Designing a minibinder against the DUF2087 domain-containing protein from Proteinivorax

The target is a DUF2087 domain-containing protein from Proteinivorax, with this sequence: MNEIFETTQAQQEKIIKNYFEENEKLKLKQMPAKQKRKAVILKRIAEEFNPDSKYTEKEVNDLIENIYPDYVTIRRYLIEFGFMERTKDGSKYWIKR

The starting binder, a 63-residue minibinder, has this sequence: MEVEIDEDDGRLYIFVAVRARDPNTREAVLGFAEIEAPDGEITADTYDRAVRIAEERLRERLQ

In silico complex, binder last:
Amino acid sequence: MNEIFETTQAQQEKIIKNYFEENEKLKLKQMPAKQKRKAVILKRIAEEFNPDSKYTEKEVNDLIENIYPDYVTIRRYLIEFGFMERTKDGSKYWIKR
Amino acid sequence: MEVEIDEDDGRLYIFVAVRARDPNTREAVLGFAEIEAPDGEITADTYDRAVRIAEERLRERLQ
């Protein structure tokens, strides 16, 4: 999972610094337009989930909403980019190992 | 297919994302890859290699 890009950790950290607020809480300032930058910020958001846990959709929404108000878009992207998976009926979500 | 070229610290990178619809879930899914261009140049070989990796990753997700 961690070998999604050939870009260095330093490049990824630069993107995270640009798009997240520099304080104790993880807050995304704006959604990037480019797919590479989306992948980086989504990877960082995925790290806030416990990889050993399964979540309901509401639990996923509540966690993401603390980071960015448009949690539906982020949740959809986490699935689309392959950072999360879910059951067909959407009853459970989990981090893809 | 989406192709993005990025420059960082004097080095060039190509990022490729390939999209498909999962027939079971009806969700959009992506396979993507980024590679560094050798010698600071995006050649046809660089492009083809990035596409091949992105397509392989997409295929793995669709099984």

Every structure and every outcome below is computed, by comparing how a prediction model rates each interface; nothing was measured, and whether any of these designs really binds is unknown.

Round 1. Four substitutions go into the starting design together: I5R, D6N, F15Q and A28R. I5, on strand 1, only grazes the target's K34. Its neighbor D6 forms salt bridges with the target's K36 and R37. F15, on strand 2, lies against the target's F5, Q35 and K36, and A28, on strand 3, rests on the target's E80. I5R, D6N, F15Q and A28R together — predicted call: far worse. The starting design stays the best so far. The model no longer settles on a binding pose, so there are no new contacts to read. One plausible contributor is D6N, which removes a negative charge facing two positive target residues, but the four changes cannot be separated.

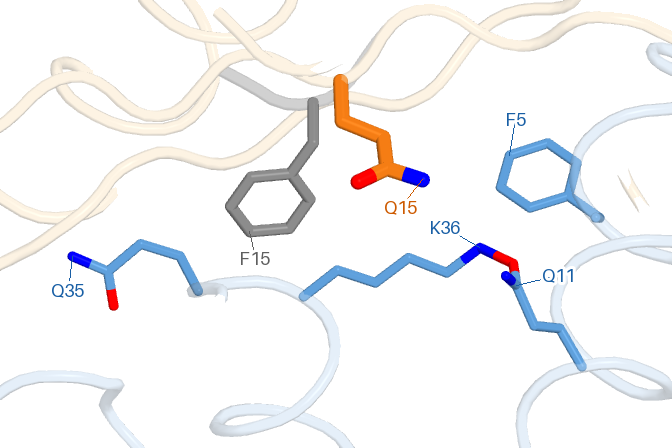
F15Q on the binder, near the target's F5, Q11, Q35 and K36, with the old side chain in gray, the new one in orange and the target's residues in blue. In every panel, a dashed line is a polar contact in that particular model; the text counts only contacts that most of the models share.

Round 2. The substitutions are F32Y and R57Y. F32, in the middle of strand 3, nestles among the target's I4, F5, A39 and F81. R57, on the helix, uses its side chain to hydrogen-bond to the backbone of the target's I4. Given F32Y and R57Y, the variant is expected to fall short of the best design so far in binding the target, so neither change is kept. Y32 still touches the target's F5 and F81 and hydrogen-bonds to the backbone of F81, but it loses I4 and A39. Y57 now rests on the target's N2, without the old hydrogen bond, while the binder's E34 gains a backbone-to-backbone one with I4. Perhaps the tyrosine hydroxyl at 32 is a poor fit for largely greasy surroundings, though the loss at R57 could matter as much.

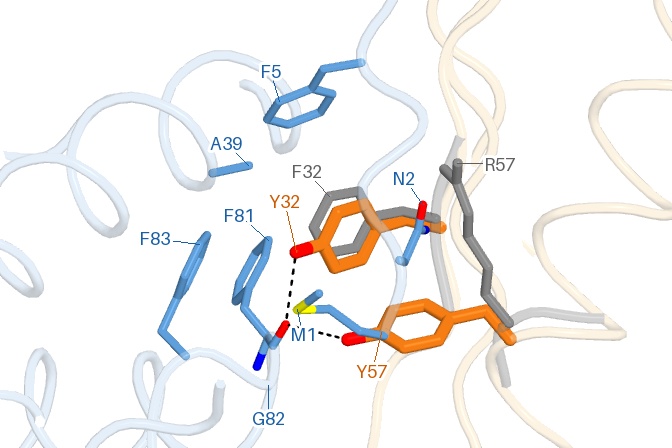
F32Y and R57Y on the binder, near the target's M1, N2, F5, A39, F81, G82 and F83.

Round 3. Four substitutions come together: E2F, R19I, A28D and L30F. E2 hydrogen-bonds to the target's Q35 and lies against it. R19 forms a salt bridge with the target's E80, which A28 also touches. L30 shares a backbone-to-backbone hydrogen bond with E80 and sits against the target's F81. Introduced into the binder, the set gives a predicted affinity that is compromised, and the best design so far does not change. F2 keeps contact with Q35 but not the hydrogen bond, I19 has no steady partner, and F30 keeps its backbone bond while touching both E80 and F81. D28 now sits close to E80. Charge offers a likely reason: around the target's acidic E80, the binder has lost a positive residue and gained a negative one.

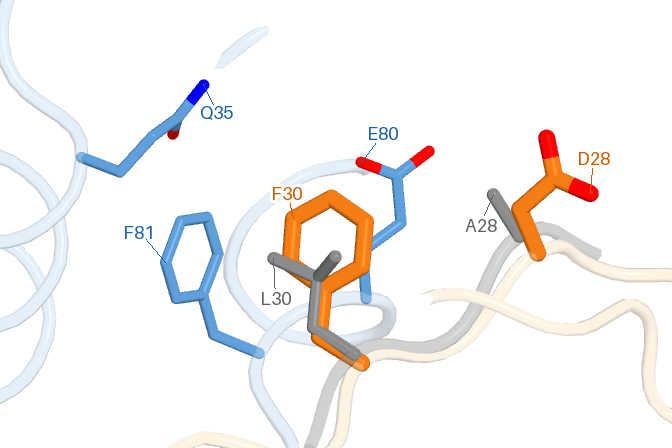
L30F and A28D on the binder, near the target's Q35, E80 and F81.

Round 4. The substitutions are I35R and R57I. I35, on strand 3, makes only slight contact with the target's E6, and R57 holds the backbone of the target's I4 through its side-chain hydrogen bond. It would seem that I35R with R57I leaves the predicted affinity for the target much lower, and the best design so far stands. No dependable pose emerges. Isoleucine's side chain cannot form the hydrogen bond that R57 made, which may be part of the cost. The contacts do not explain what I35R contributes, since an arginine near E6 would be reasonable on charge alone.

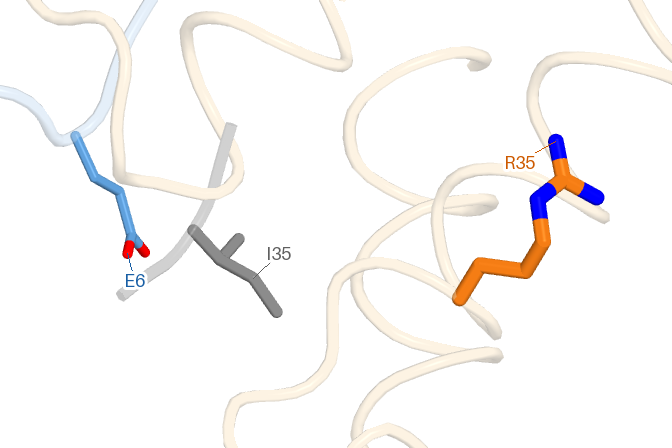
I35R on the binder, laid onto the earlier design's pose, near the target's E6.

Round 5. The substitutions are L30M and E34M, both on strand 3. L30 has its backbone bond with the target's E80 and its contact with F81. E34 hydrogen-bonds to the target's T7, touches T7 and K36, and forms a salt bridge with K36. L30M with E34M — predicted call: better. Both are carried forward in the new best design so far. M30 keeps the backbone bond and now touches E80 as well as F81. M34 gives up the salt bridge but lies against the target's F5, T7 and K36, with a backbone-to-backbone hydrogen bond to E6. The binder's D8 shifts its salt bridge from the target's K14 to K36, Y13 also reaches K36, and T25 gains a hydrogen bond from its backbone to R86. A likely reason is that methionine, being greasy, suits F5 better than a charged side chain does, but the two changes were not tested apart.

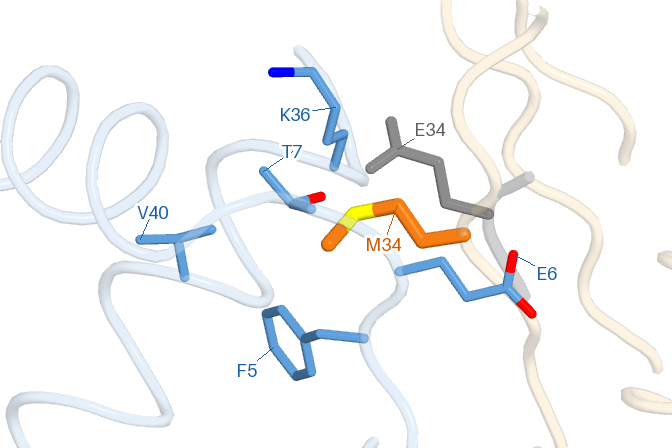
E34M on the binder, near the target's F5, E6, T7, K36 and V40.

Round 6. A single substitution, D6E, lengthens an acid without changing its charge. D6 lies against the target's K34 and K36 and forms salt bridges with K36 and R37. Given D6E, the variant is expected to fall short of the best design so far in binding the target, and D6 is retained. E6 keeps K34 and the salt bridge with R37 but loses K36. Nearby, D8 gains a salt bridge with R37, while the binder's E4 loses its contact with K34 and its hydrogen bond to the backbone of K36. Since the charge is the same, the extra length is the probable culprit.

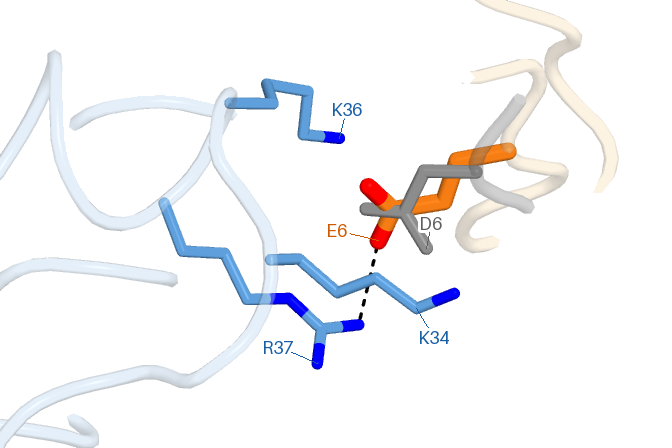
D6E on the binder, near the target's K34, K36 and R37.

Round 7. The substitutions are D8E and N24R. D8, on strand 1, forms a salt bridge with the target's K36, and N24, in a loop, just brushes the target's K88. Introduced into the binder, D8E with N24R gives a predicted affinity that is conserved. With no gain, the best design so far remains in place. E8 pairs with both K36 and R37, R24 still only brushes K88, and D6 loses its salt bridge with R37. One acid seems to take over part of another's job, which would fit a result with little net change.

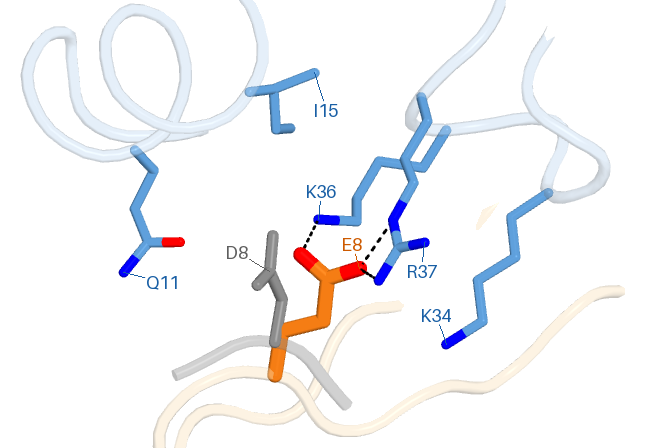
D8E on the binder, near the target's Q11, I15, K34, K36 and R37.

Round 8. Four substitutions arrive together: D6V, Y13F, T25G and F32Y. D6 has its salt bridges with the target's K36 and R37, and Y13 lies against the target's T7, Q11 and K36. T25 touches the target's R86 and hydrogen-bonds to it through its own backbone, while F32 sits among I4, F5, A39 and F81. It would seem that this set leaves the predicted affinity for the target far lower, and none of it is adopted. The model finds no reliable pose. Valine cannot supply the negative charge that D6 offers to K36 and R37, a likely part of the loss, though the other three changes may share it.

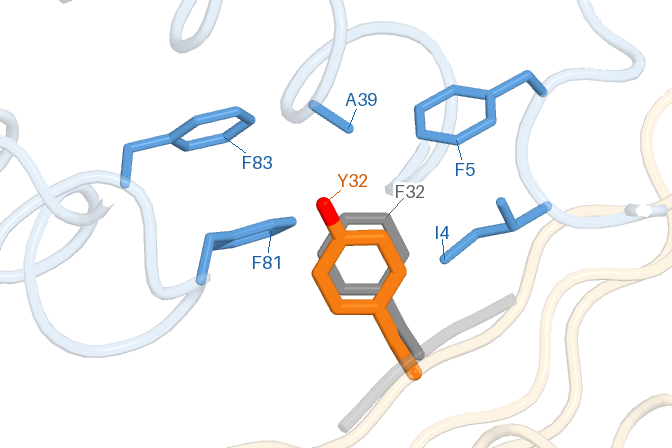
F32Y on the binder, near the target's I4, F5, A39, F81 and F83.

Round 9. The substitutions are F32V and R61N. F32 fills the same greasy surroundings of I4, F5, A39 and F81, and R61, on the helix, hydrogen-bonds through its side chain to the backbone of the target's I79 and E80. F32V with R61N — predicted call: far worse. The best design so far is unchanged. Again no trustworthy pose appears. Valine is much smaller than phenylalanine and has no ring, so it probably fills the space poorly; asparagine's shorter reach may also hurt.

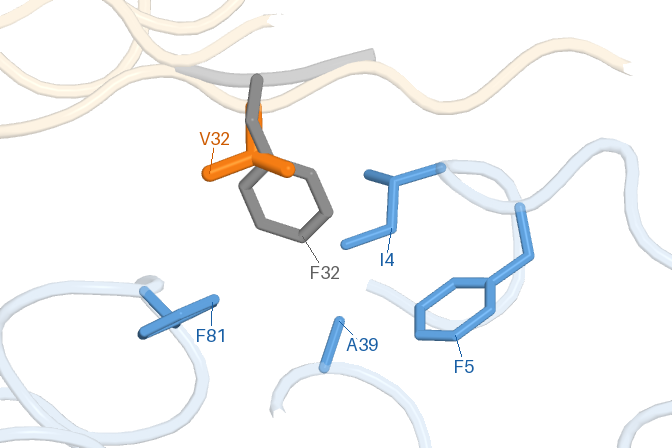
F32V on the binder, laid onto the earlier design's pose, near the target's I4, F5, A39 and F81.

Round 10. The substitutions are V29P, M34L, R57K and R61M. V29 has only slight contact with the target's I79 and E80. M34 touches F5, T7 and K36 and has its backbone bond with E6. R57 hydrogen-bonds to the backbone of the target's E3 and I4, and R61 to that of I79 and E80. Given these four, the variant is expected to fall far short of the best design so far in binding the target, which therefore stays. L34 touches the same three residues but loses the backbone bond, and P29 is much as V29 was. K57 finds no steady partner, and M61 merely grazes G82 and K96. The missing arginine hydrogen bonds are a reasonable suspect, since methionine's side chain cannot replace those of R61, but no single change can be blamed.

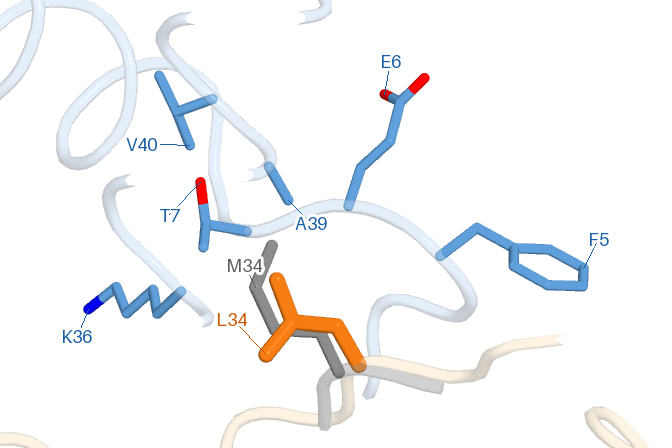
M34L on the binder, near the target's F5, E6, T7, K36, A39 and V40.

Round 11. I35L is tried alone. I35 lies against the target's E6. Introduced into the binder, I35L gives a predicted affinity that is conserved, so the best design so far keeps its isoleucine. L35 touches the target's I4 instead of E6. The two side chains are similar in size and equally greasy, which probably explains why so little changes.

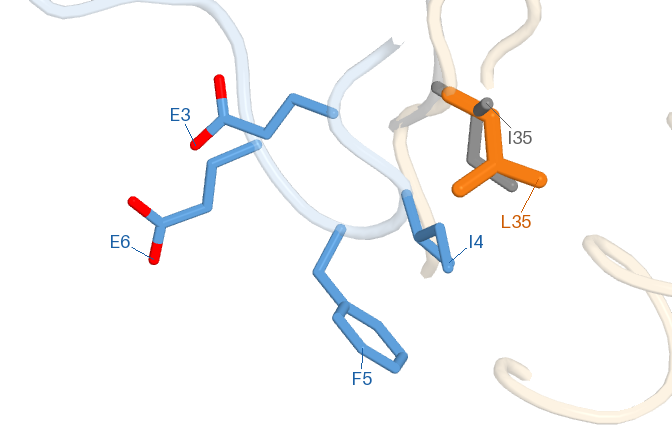
I35L on the binder, near the target's E3, I4, F5 and E6.

Round 12. D6K is also tried alone, at the position that forms salt bridges with the target's K36 and R37. It would seem that D6K leaves the predicted affinity for the target far lower, and D6 stays. The pose is lost. The likely reason is repulsion: a lysine here would face K34, K36 and R37, all positively charged.

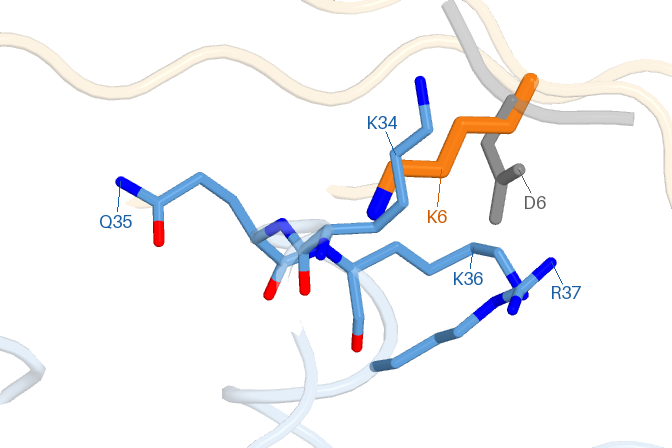
D6K on the binder, laid onto the earlier design's pose, near the target's K34, Q35, K36 and R37.

Round 13. The substitutions are D9N and F15I. D9, in the loop after strand 1, forms a salt bridge with the target's K14, and F15 lies against the target's Q35 and F81. D9N with F15I — predicted call: far worse. Neither is carried forward. N9 has no steady partner, and I15 touches F5 and K36 instead. Elsewhere E2 loses its contact with Q35, E4 its hydrogen bond to the backbone of K36, and D6 its salt bridge with R37. Asparagine has no charge to offer K14, a probable cost, but the share owed to F15I is unknown.

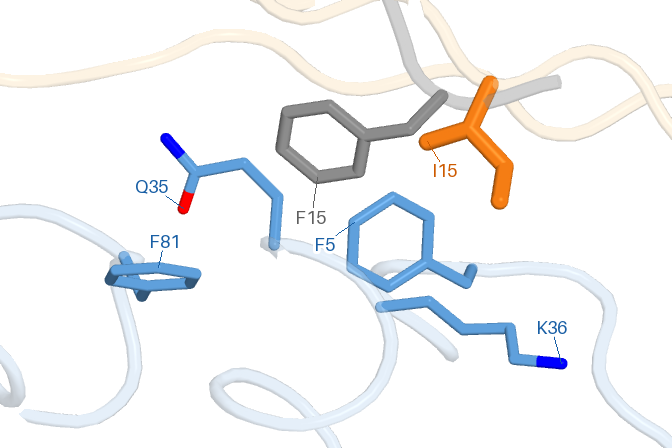
F15I on the binder, near the target's F5, Q35, K36 and F81.

Round 14. The substitutions are D8E and T25N. D8 pairs with the target's K36, and T25 touches R86 and hydrogen-bonds to it through its backbone. Given D8E and T25N, the variant is expected to fall short of the best design so far in binding the target, so both original residues remain. E8 pairs with K36 and R37, while N25 keeps a hydrogen bond to R86 but not the old backbone one or the close packing. Because D8E was predicted to be harmless beside N24R, T25N is the likelier source of the loss, though it was not tested alone.

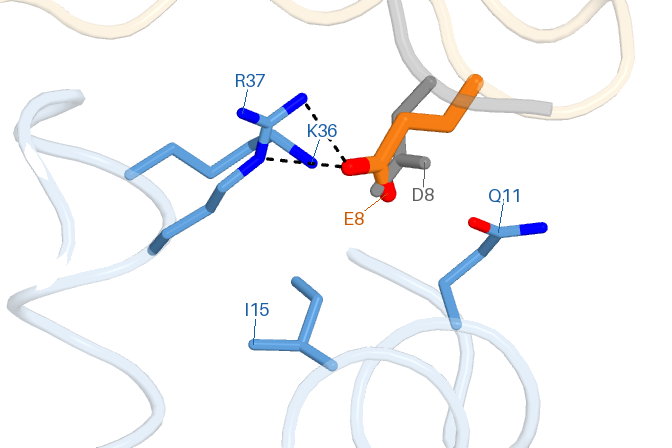
D8E on the binder, near the target's Q11, I15, K36 and R37.

Round 15. E27D shortens an acid on strand 3. E27 lies against the target's I79 and R86 and forms a salt bridge with R86. Introduced into the binder, E27D gives a predicted affinity that is improved, and D27 joins the new best design so far. D27 keeps both the salt bridge and the contact with I79, losing only some packing against R86. The preserved charge explains why the change is tolerated; the contacts do not show why it helps.

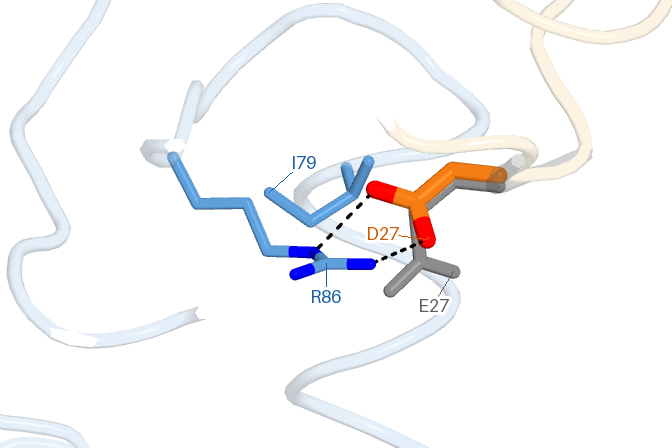
E27D on the binder, near the target's I79 and R86.

Round 16. The substitutions are D9K, I35Y, E36H and R61W. D9 forms its salt bridge with the target's K14, I35 touches E6, E36 barely meets E6, and R61 hydrogen-bonds to the backbone of I79 and E80. It would seem that the four together leave the predicted affinity for the target far lower, and the best design so far holds. No pose can be relied on. D9K would set a positive charge against K14, one likely problem among several possible ones.

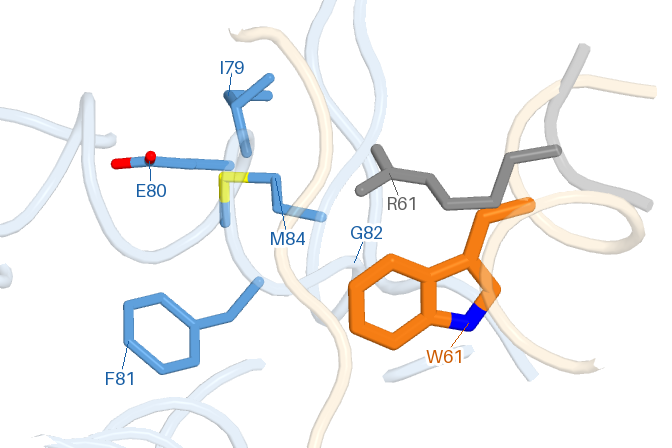
R61W on the binder, laid onto the earlier design's pose, near the target's I79, E80, F81, G82 and M84.

Round 17. The substitutions are R11H, F32W, A33V and I35L. R11, on strand 2, has slight contact with the target's T8 and Q11. F32 sits among I4, F5, A39 and F81, A33 has no steady partner, and I35 touches E6. R11H, F32W, A33V and I35L together — predicted call: better. All four are carried forward. H11 lies against Q11, and W32 against A39, F81 and F83, with a hydrogen bond to the backbone of F81. V33 still has no steady partner, and L35 only skims I4 and F5. D6 loses its contact with K34 and its salt bridge with K36, while D8 now touches K36 and R37 and E7 gains a hydrogen bond from its backbone to K34. Tryptophan's large aromatic surface is a likely help near two phenylalanines, but the gain belongs to the set.

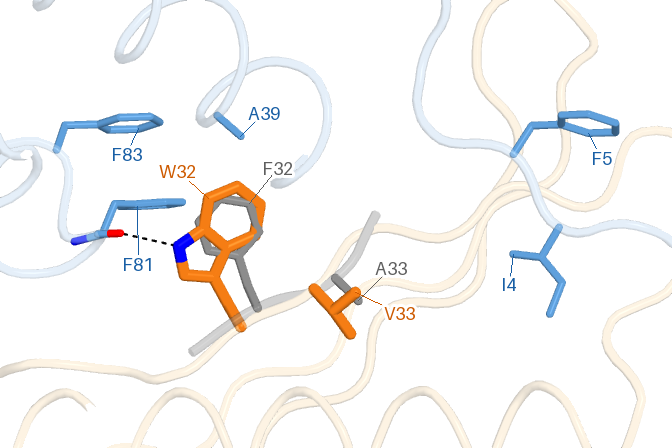
F32W and A33V on the binder, near the target's I4, F5, A39, F81 and F83.

The overall best design is the one from round 17, predicted to be far better than the start. It carries R11H, E27D, L30M, F32W, A33V, E34M and I35L: MEVEIDEDDGHLYIFVAVRARDPNTRDAVMGWVMLEAPDGEITADTYDRAVRIAEERLRERLQ

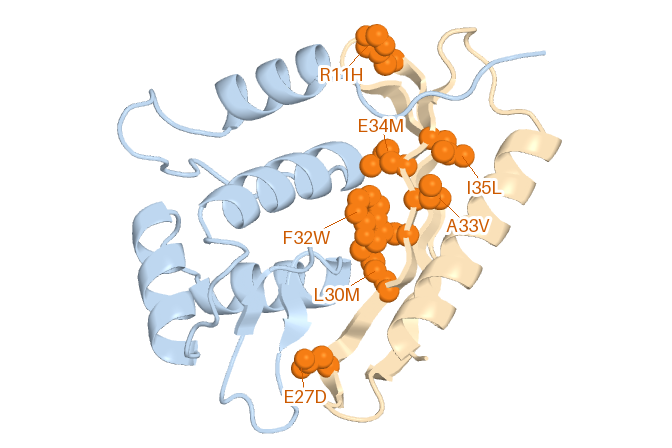
The whole final complex, with the target in pale blue, the binder in pale orange and the side chains that differ from the start as orange spheres.

What this target wants from a binder

The predictions favor acids on strand 1 and the loop after it, facing the target's basic K14, K34, K36 and R37. Position 6 is the clearest case: alone, glutamate is predicted worse and lysine far worse, so a short acid is the safe choice, even though D6's own contacts thin out in the final design. Position 8 appears to accept either acid. D9 pairs with K14, and both sets that removed its charge fared badly.

On strand 3, position 32 favors a large aromatic side chain beside A39 and F81. Tryptophan appears in the best design, while sets with tyrosine or valine lost ground, though none of these was tested alone. Methionine at 30 and 34 came in with a gain, and position 35 accepts isoleucine or leucine. At 27, a short acid facing R86 is favored, on the evidence of a change made alone.

On the helix, arginine at 57 and 61 is best left in place: every set that replaced either one was predicted worse, though always with other changes. The same caution covers F15, T25 and R19, whose salt bridge answers E80. Above all, the predictions advise against positive charge facing K14 or the K34 to R37 stretch, negative charge beside E80, and small side chains at position 32.